# Shaping a minibinder against a UPF0102 protein

The target was SAMN05421543_10720, a UPF0102 family protein from Alicyclobacillus, and the sequence used may be just one domain of it. The site of interest lay where a helix near its N-terminus meets a strand near its C-terminus.

Target sequence: MTRRALGRFGERFAAEYLERALGWRVERKNWRCRWGELDLVARTPSGVLVIVEVRTRRTDGYGAALESVTAGKRARLARLTRRLLADWTGPAPAVVRVDVIGLTVRGRRVVAMEHIRGAIESVCDE

Starting binder, 64 residues: MDIRANVINVTLEQLRRILEFFQGYFDSFRLEGEVRDSDGDIRYVVIRRRPDEDGLRVEIEISR

The two are predicted to dock like this:
Amino acid sequence: MTRRALGRFGERFAAEYLERALGWRVERKNWRCRWGELDLVARTPSGVLVIVEVRTRRTDGYGAALESVTAGKRARLARLTRRLLADWTGPAPAVVRVDVIGLTVRGRRVVAMEHIRGAIESVCDE
Amino acid sequence: MDIRANVINVTLEQLRRILEFFQGYFDSFRLEGEVRDSDGDIRYVVIRRRPDEDGLRVEIEISR
């Protein structure tokens, strides 16, 4: 499986998990602007808008465990989030949050998942 | 075992929903959760189903 195909596979699994396990609605996939892209944008049943970063790795490669979101990554996510909200046409979110989902894949099977909820509680209230 | 999962910063209700997903999606699994209870304590919960077992095994540890 190519790196691109691996990333898309991981994003599909994460979206299914969010919708079926958590009851979230995935409202955007691979949203882009000139400063970058967001993997998944979802909404919880209570109306919280959640940006979900999906990281997928293979078991046969060396890779770090899920790492903390750095200050630089937080700033980038905040900028992308502000741009997303500027173009938003749906119900206005009261709360915006960032989650991270890490997936480990062997062949075409997900064999491990980590879900870190609330890696950044609000990107709009710095 | 089909999948091993670790979920962090969840409530018991959220863990229950995730368990229901795993039960419907995988024949075997190990689901680990760090759960904050109503007293503010963090509990480490392990729920697993082996391929040749009909039931779930639940192990609960109190951490902190």

All structures and effects on binding described here came from computer prediction, and none was measured at the bench. Each step was compared with the baseline, the best design up to that point. At the outset, the model could not place the binder on the target with confidence.

## The binder's first strand and helix

We begin in the binder's first strand, where changing alanine 5 to isoleucine was predicted to be neutral. The larger hydrophobic side chain left the binder's position just as uncertain, so the baseline stayed.

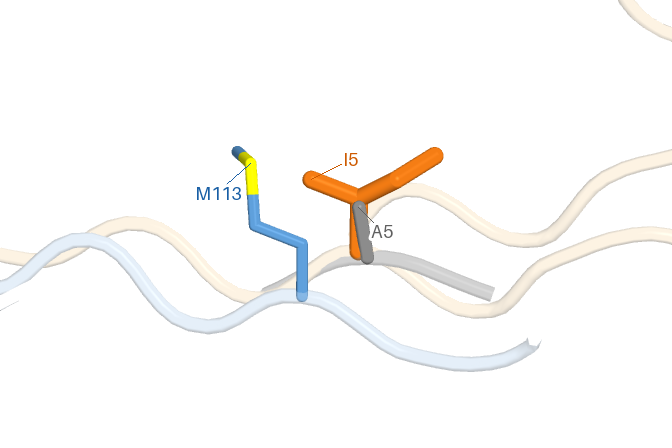
Binder alanine 5 to isoleucine near target Met113, with the old side chain gray, the new one orange and target residues blue. Dashes in these pictures mark polar contacts in a single prediction; the text goes by what most predictions agree on, which may be fewer bonds.

The second step combined asparagine 9 to serine, in a loop, with phenylalanine 22 to arginine, in the first helix, and scored below the baseline. Trading an aromatic ring for a charge may have been costly, but neither design docked convincingly and the two changes could not be separated.

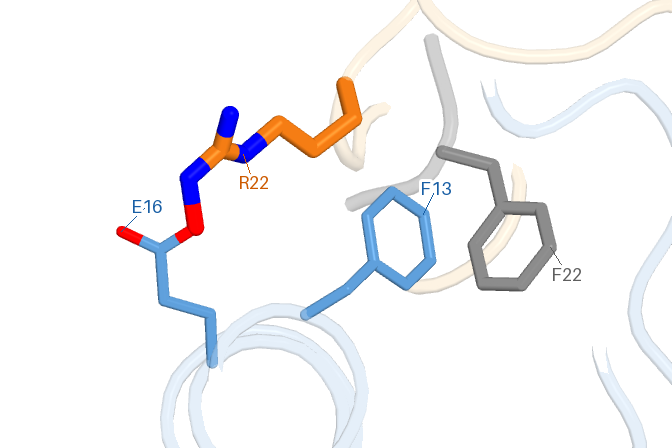
Phenylalanine 22 to arginine near target Phe13 and Glu16, with the old binder laid onto the new pose.

Next door in the helix, phenylalanine 21 to valine was predicted to be deleterious. Valine offers less hydrophobic surface and suits helices less well, though there were no reliable contacts to check either explanation against.

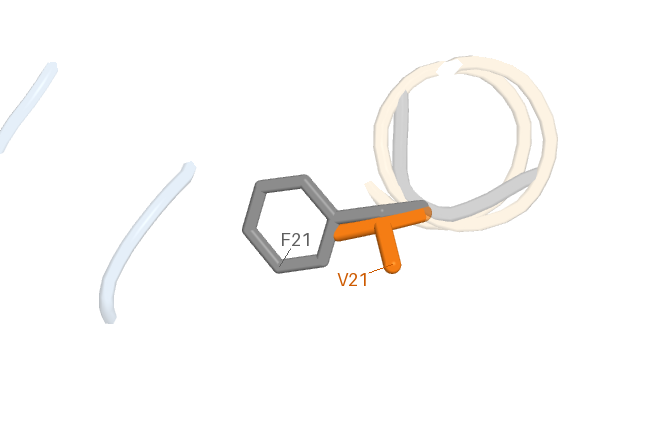
Phenylalanine 21 to valine, with the old binder laid onto the new pose and no target residue close enough to draw.

Back in the strand, asparagine 6 to serine came out neutral in the prediction. One small polar side chain replaced another, and the binding mode remained unresolved.

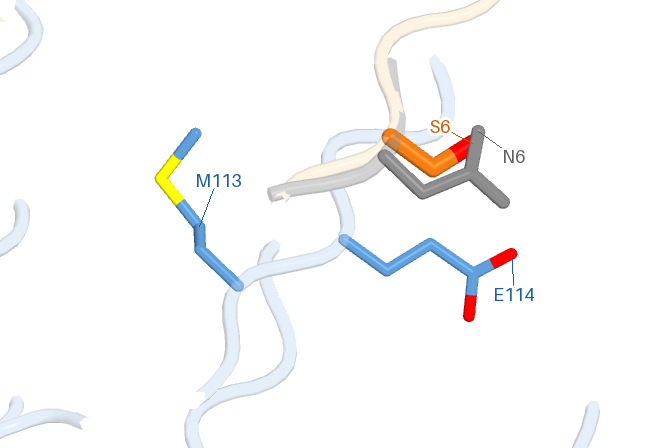
Asparagine 6 to serine near target Met113 and Glu114.

Arginine 4 to asparagine likewise scored about level with the baseline. Removing this positive charge did nothing to settle the binder's placement.

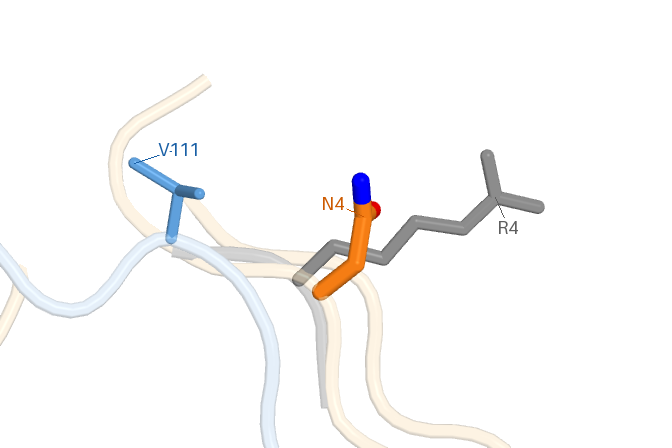
Arginine 4 to asparagine near target Val111.

With isoleucine 3 to aspartate, the predicted effect was deleterious. Aspartate is charged and a poor strand former, either of which might have mattered, but no trustworthy interface was available to tell us.

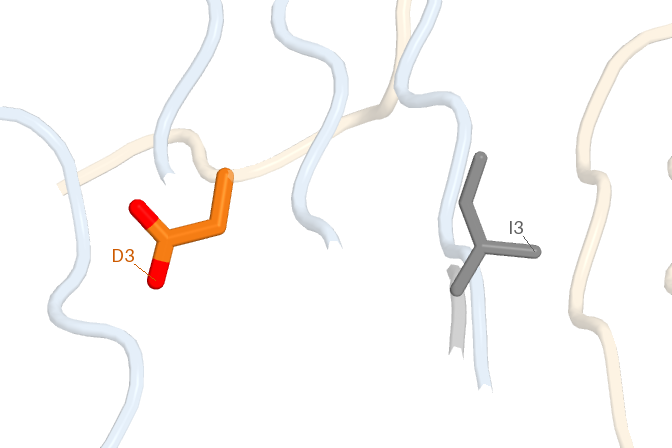
Isoleucine 3 to aspartate, with the old binder laid onto the new pose and no target residue close enough to draw.

Arginine 4 to methionine was predicted to be neutral. The side chain stayed long and flexible while losing its charge, and the docking stayed ambiguous.

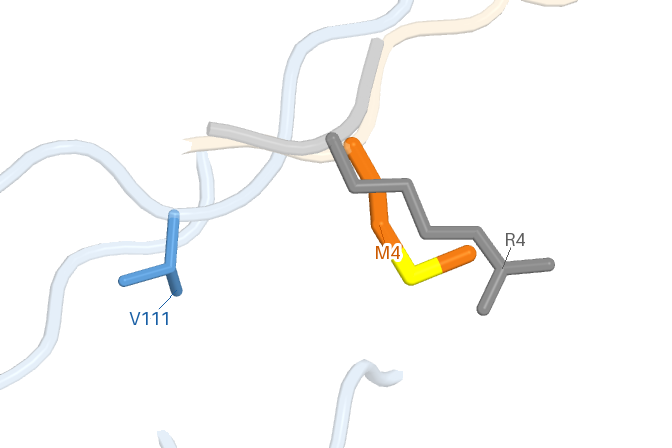
Arginine 4 to methionine near target Val111.

Aspartate 2 to asparagine, in the opening loop, together with alanine 5 to methionine, scored below the baseline. Again the pose was unreliable, so contacts could not explain the drop or assign it to one change.

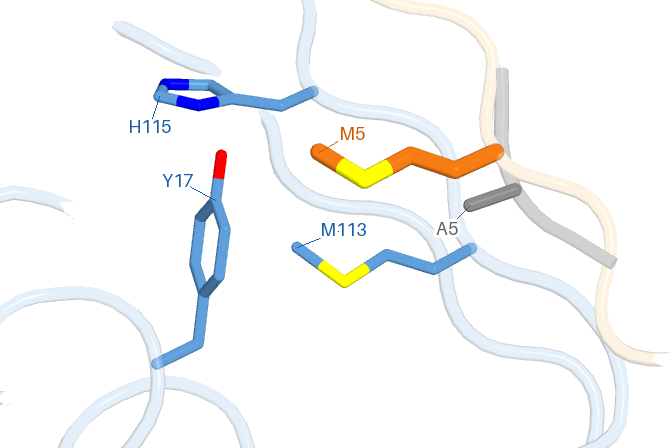
Alanine 5 to methionine near target Tyr17, Met113 and His115.

For arginine 4 to valine, the prediction was neutral, with the complex still poorly defined. Polar, flexible and branched replacements had now all made little difference at this position, and the starting design remained the baseline.

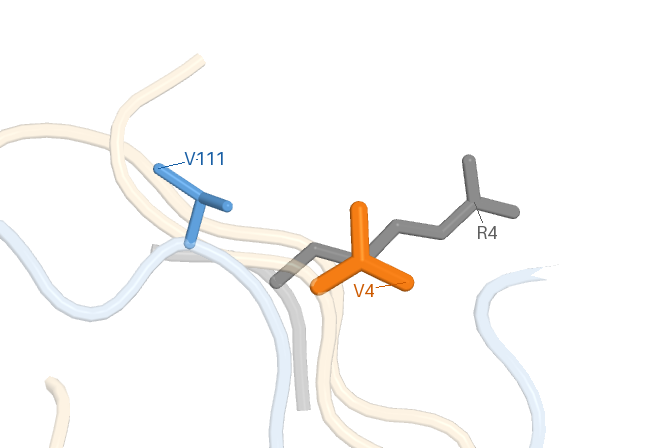
Arginine 4 to valine near target Val111.

Asparagine 6 to arginine was predicted to be beneficial and became the new baseline. The binder now had a credible pose, with the backbone of its Arg6 hydrogen-bonded to the backbone of target Met113 and His115, as neighboring strands pair in a sheet. Backbone bonds alone do not explain why arginine helped when serine had not. One possibility is that its long, positive side chain suited the acidic Glu114, which lies between those target residues.

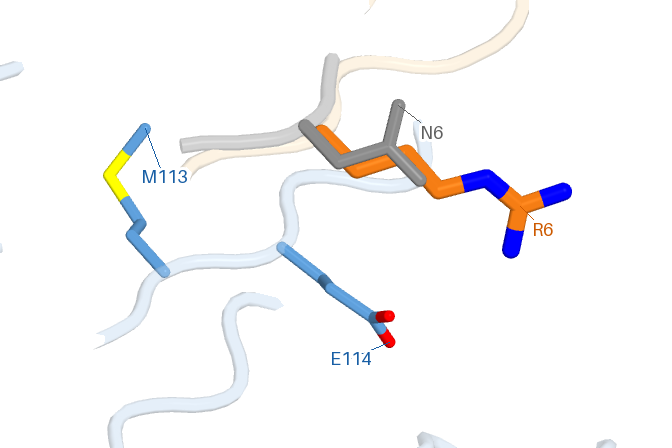
Asparagine 6 to arginine near target Met113 and Glu114.

The next step paired arginine 6 to leucine with phenylalanine 21 to leucine, and scored far below the baseline. Before it, binder Arg6 had paired with the target strand while binder Phe21 lay against Tyr17, Arg20 and Ala21 of the target helix. Afterwards the model lost confidence in the pose. Both parts of the interface had been altered, so either change could have been responsible.

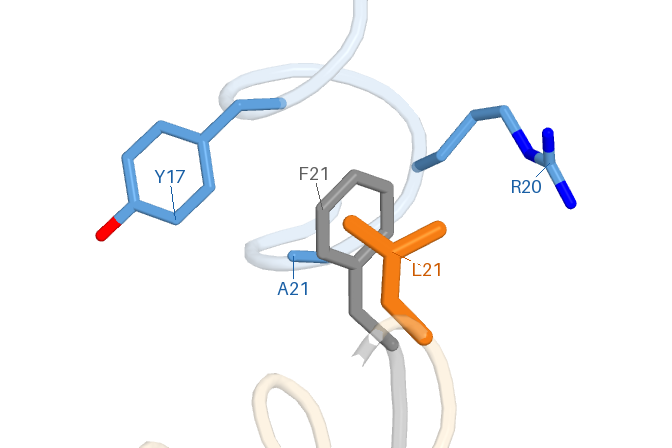
Phenylalanine 21 to leucine near target Tyr17, Arg20 and Ala21.

Three changes then came together, arginine 6 to alanine, valine 7 to arginine and phenylalanine 22 to isoleucine, and were predicted to be strongly deleterious. In the baseline, alongside the strand pairing at Arg6, binder Val7 had grazed target Tyr17, Met113 and His115, and binder Phe22 had rested on Met113. The variant had no dependable pose. Losing Arg6, crowding a charge into position 7 or removing the ring could each have contributed, and the Arg6 design was kept.

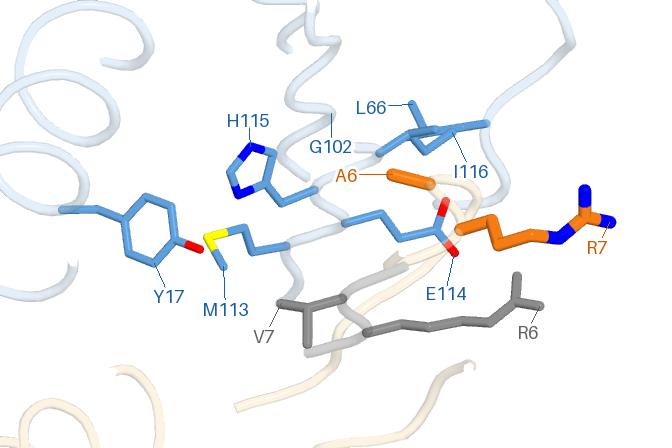
Arginine 6 to alanine and valine 7 to arginine near target Tyr17, Met113, Glu114 and His115, with the variant laid onto the earlier design's pose.

## The two ends of the binder's helix

At the helix's far end, tyrosine 25 to arginine scored above the baseline and was carried forward. The tyrosine had touched and hydrogen-bonded to target Glu16. The arginine formed a salt bridge with that glutamate and also leaned on target Phe13, while binder Val7 settled against target His115. Arginine probably suited the spot because it offered a charged tip to the acid and a long stem for packing.

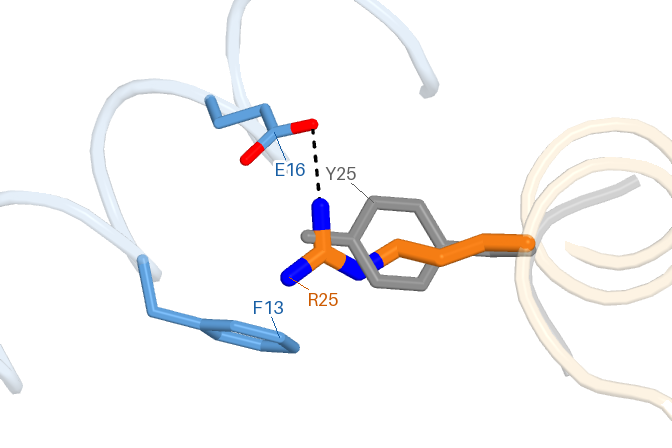
Tyrosine 25 to arginine near target Phe13 and Glu16.

Methionine 1 to proline, with glutamine 14 to glutamate near the helix's start, was predicted to be beneficial, and both entered the baseline. Binder position 1 made no lasting target contact in either form. Gln14 had only brushed target Arg117, whereas Glu14 formed a salt bridge with it and packed against target Leu22, although binder Val7 lost its packing on His115. The new charge pair was a plausible reason for the gain, but it was never tested alone.

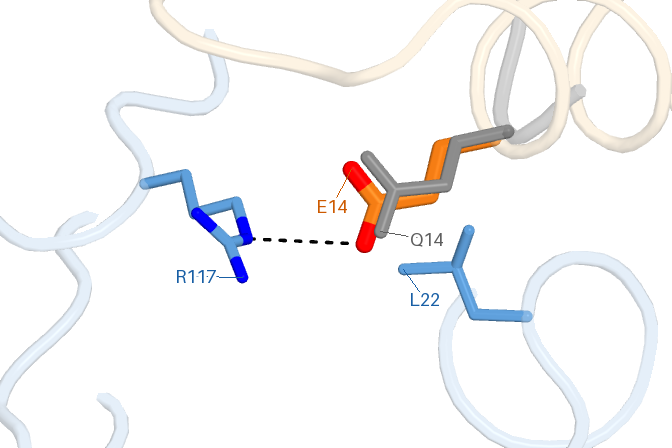
Glutamine 14 to glutamate near target Leu22 and Arg117.

## The strand edge and the helix face

Alanine 5 to valine, isoleucine 8 to threonine and aspartate 54 to arginine together scored above the baseline, and all were kept. Val5 made lighter contact with target Met113 than the alanine had, and loop position 54 had no steady target contact before or after. Ile8 had made backbone hydrogen bonds to target His115 and Arg117 and packed on Ile116. Thr8 kept the packing and the backbone pairing with His115, and its side chain now hydrogen-bonded to the backbone of His115 and Arg117. Threonine is branched like isoleucine but carries a hydroxyl, which may suit an exposed strand edge.

The rest of the interface shifted too. Binder Val10 gained contact with target Arg117, binder Phe22 with target Tyr17, and binder Arg17 hydrogen-bonded to the backbone of target Ala21. Binder Asn9 lost its bond to the Arg117 backbone, and binder Glu14 and Arg25 lost their packing on target Leu22 and Phe13, respectively. No single change could be credited.

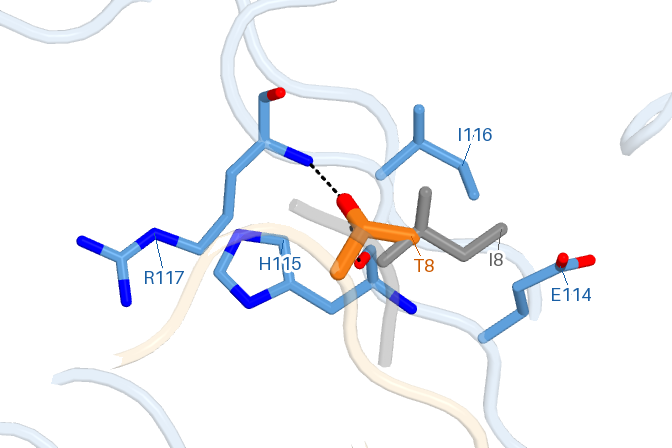
Isoleucine 8 to threonine near target His115, Ile116 and Arg117.

Phenylalanine 21 to arginine was predicted to be deleterious, leaving the baseline in place. The ring had covered target Glu16, Tyr17, Arg20 and Ala21. The arginine still touched Arg20 and Ala21 and gained a salt bridge to Glu16, but gave up Tyr17 and put its positive charge close to that of Arg20. Binder Val7 regained target His115, while binder Val10, Arg17 and Phe22 lost contacts with target Arg117, Ala21 and Met113, respectively. The salt bridge apparently could not pay for the lost packing and the repulsion. Valine had also scored lower here, consistent with a preference for a broad ring.

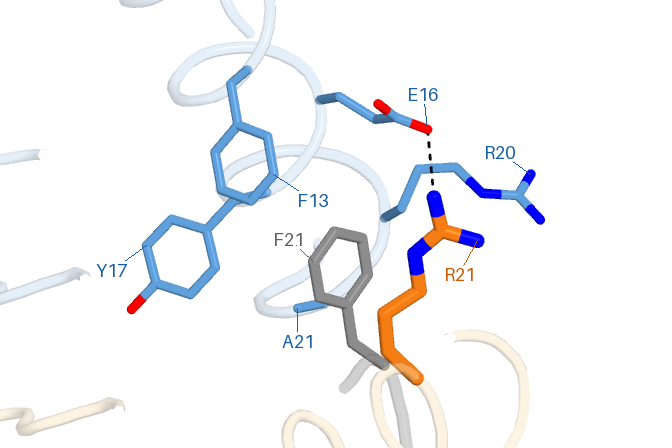
Phenylalanine 21 to arginine near target Glu16, Tyr17, Arg20 and Ala21.

## The assembled interface

The best design came from the fifteenth step and carried Pro1, Val5, Arg6, Thr8, Glu14, Arg25 and Arg54. It scored far above the start, with a confidently predicted interface.

Final binder: PDIRVRVTNVTLEELRRILEFFQGRFDSFRLEGEVRDSDGDIRYVVIRRRPDERGLRVEIEISR

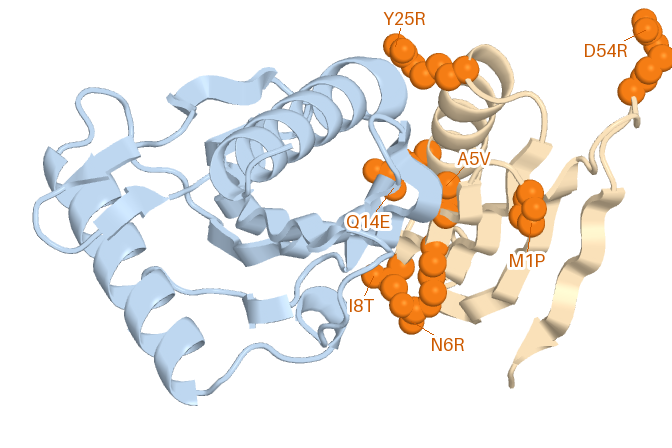
The final complex, with the target pale blue, the binder pale orange and side chains that differ from the start as orange spheres.

The predictions favored a binder strand running along target Val111 to Arg117, paired through the backbone at binder positions 4, 6 and 8. Position 4 seemed indifferent to its side chain, though it was varied only before a clear pose emerged. Position 6 favored arginine, which in the final model formed a salt bridge with target Glu114. Threonine fitted position 8, and hydrophobic Ile3 lay on target Val110 and Val111.

On the binder's helix, the predictions favored a hydrophobic middle with charged ends. Binder Ile18, Phe21 and Phe22 gathered around target Tyr17, and Phe26, just past the helix, met target Phe13. At the ends, binder Glu14 paired with target Arg117, and binder Arg25 with target Glu16 despite the nearby Arg20. The predictions argued against aspartate at binder position 3, against replacing Arg6, and against shrinking or charging the rings at 21 and 22, although the evidence for replacing Arg6 or Phe22 came only from combined changes.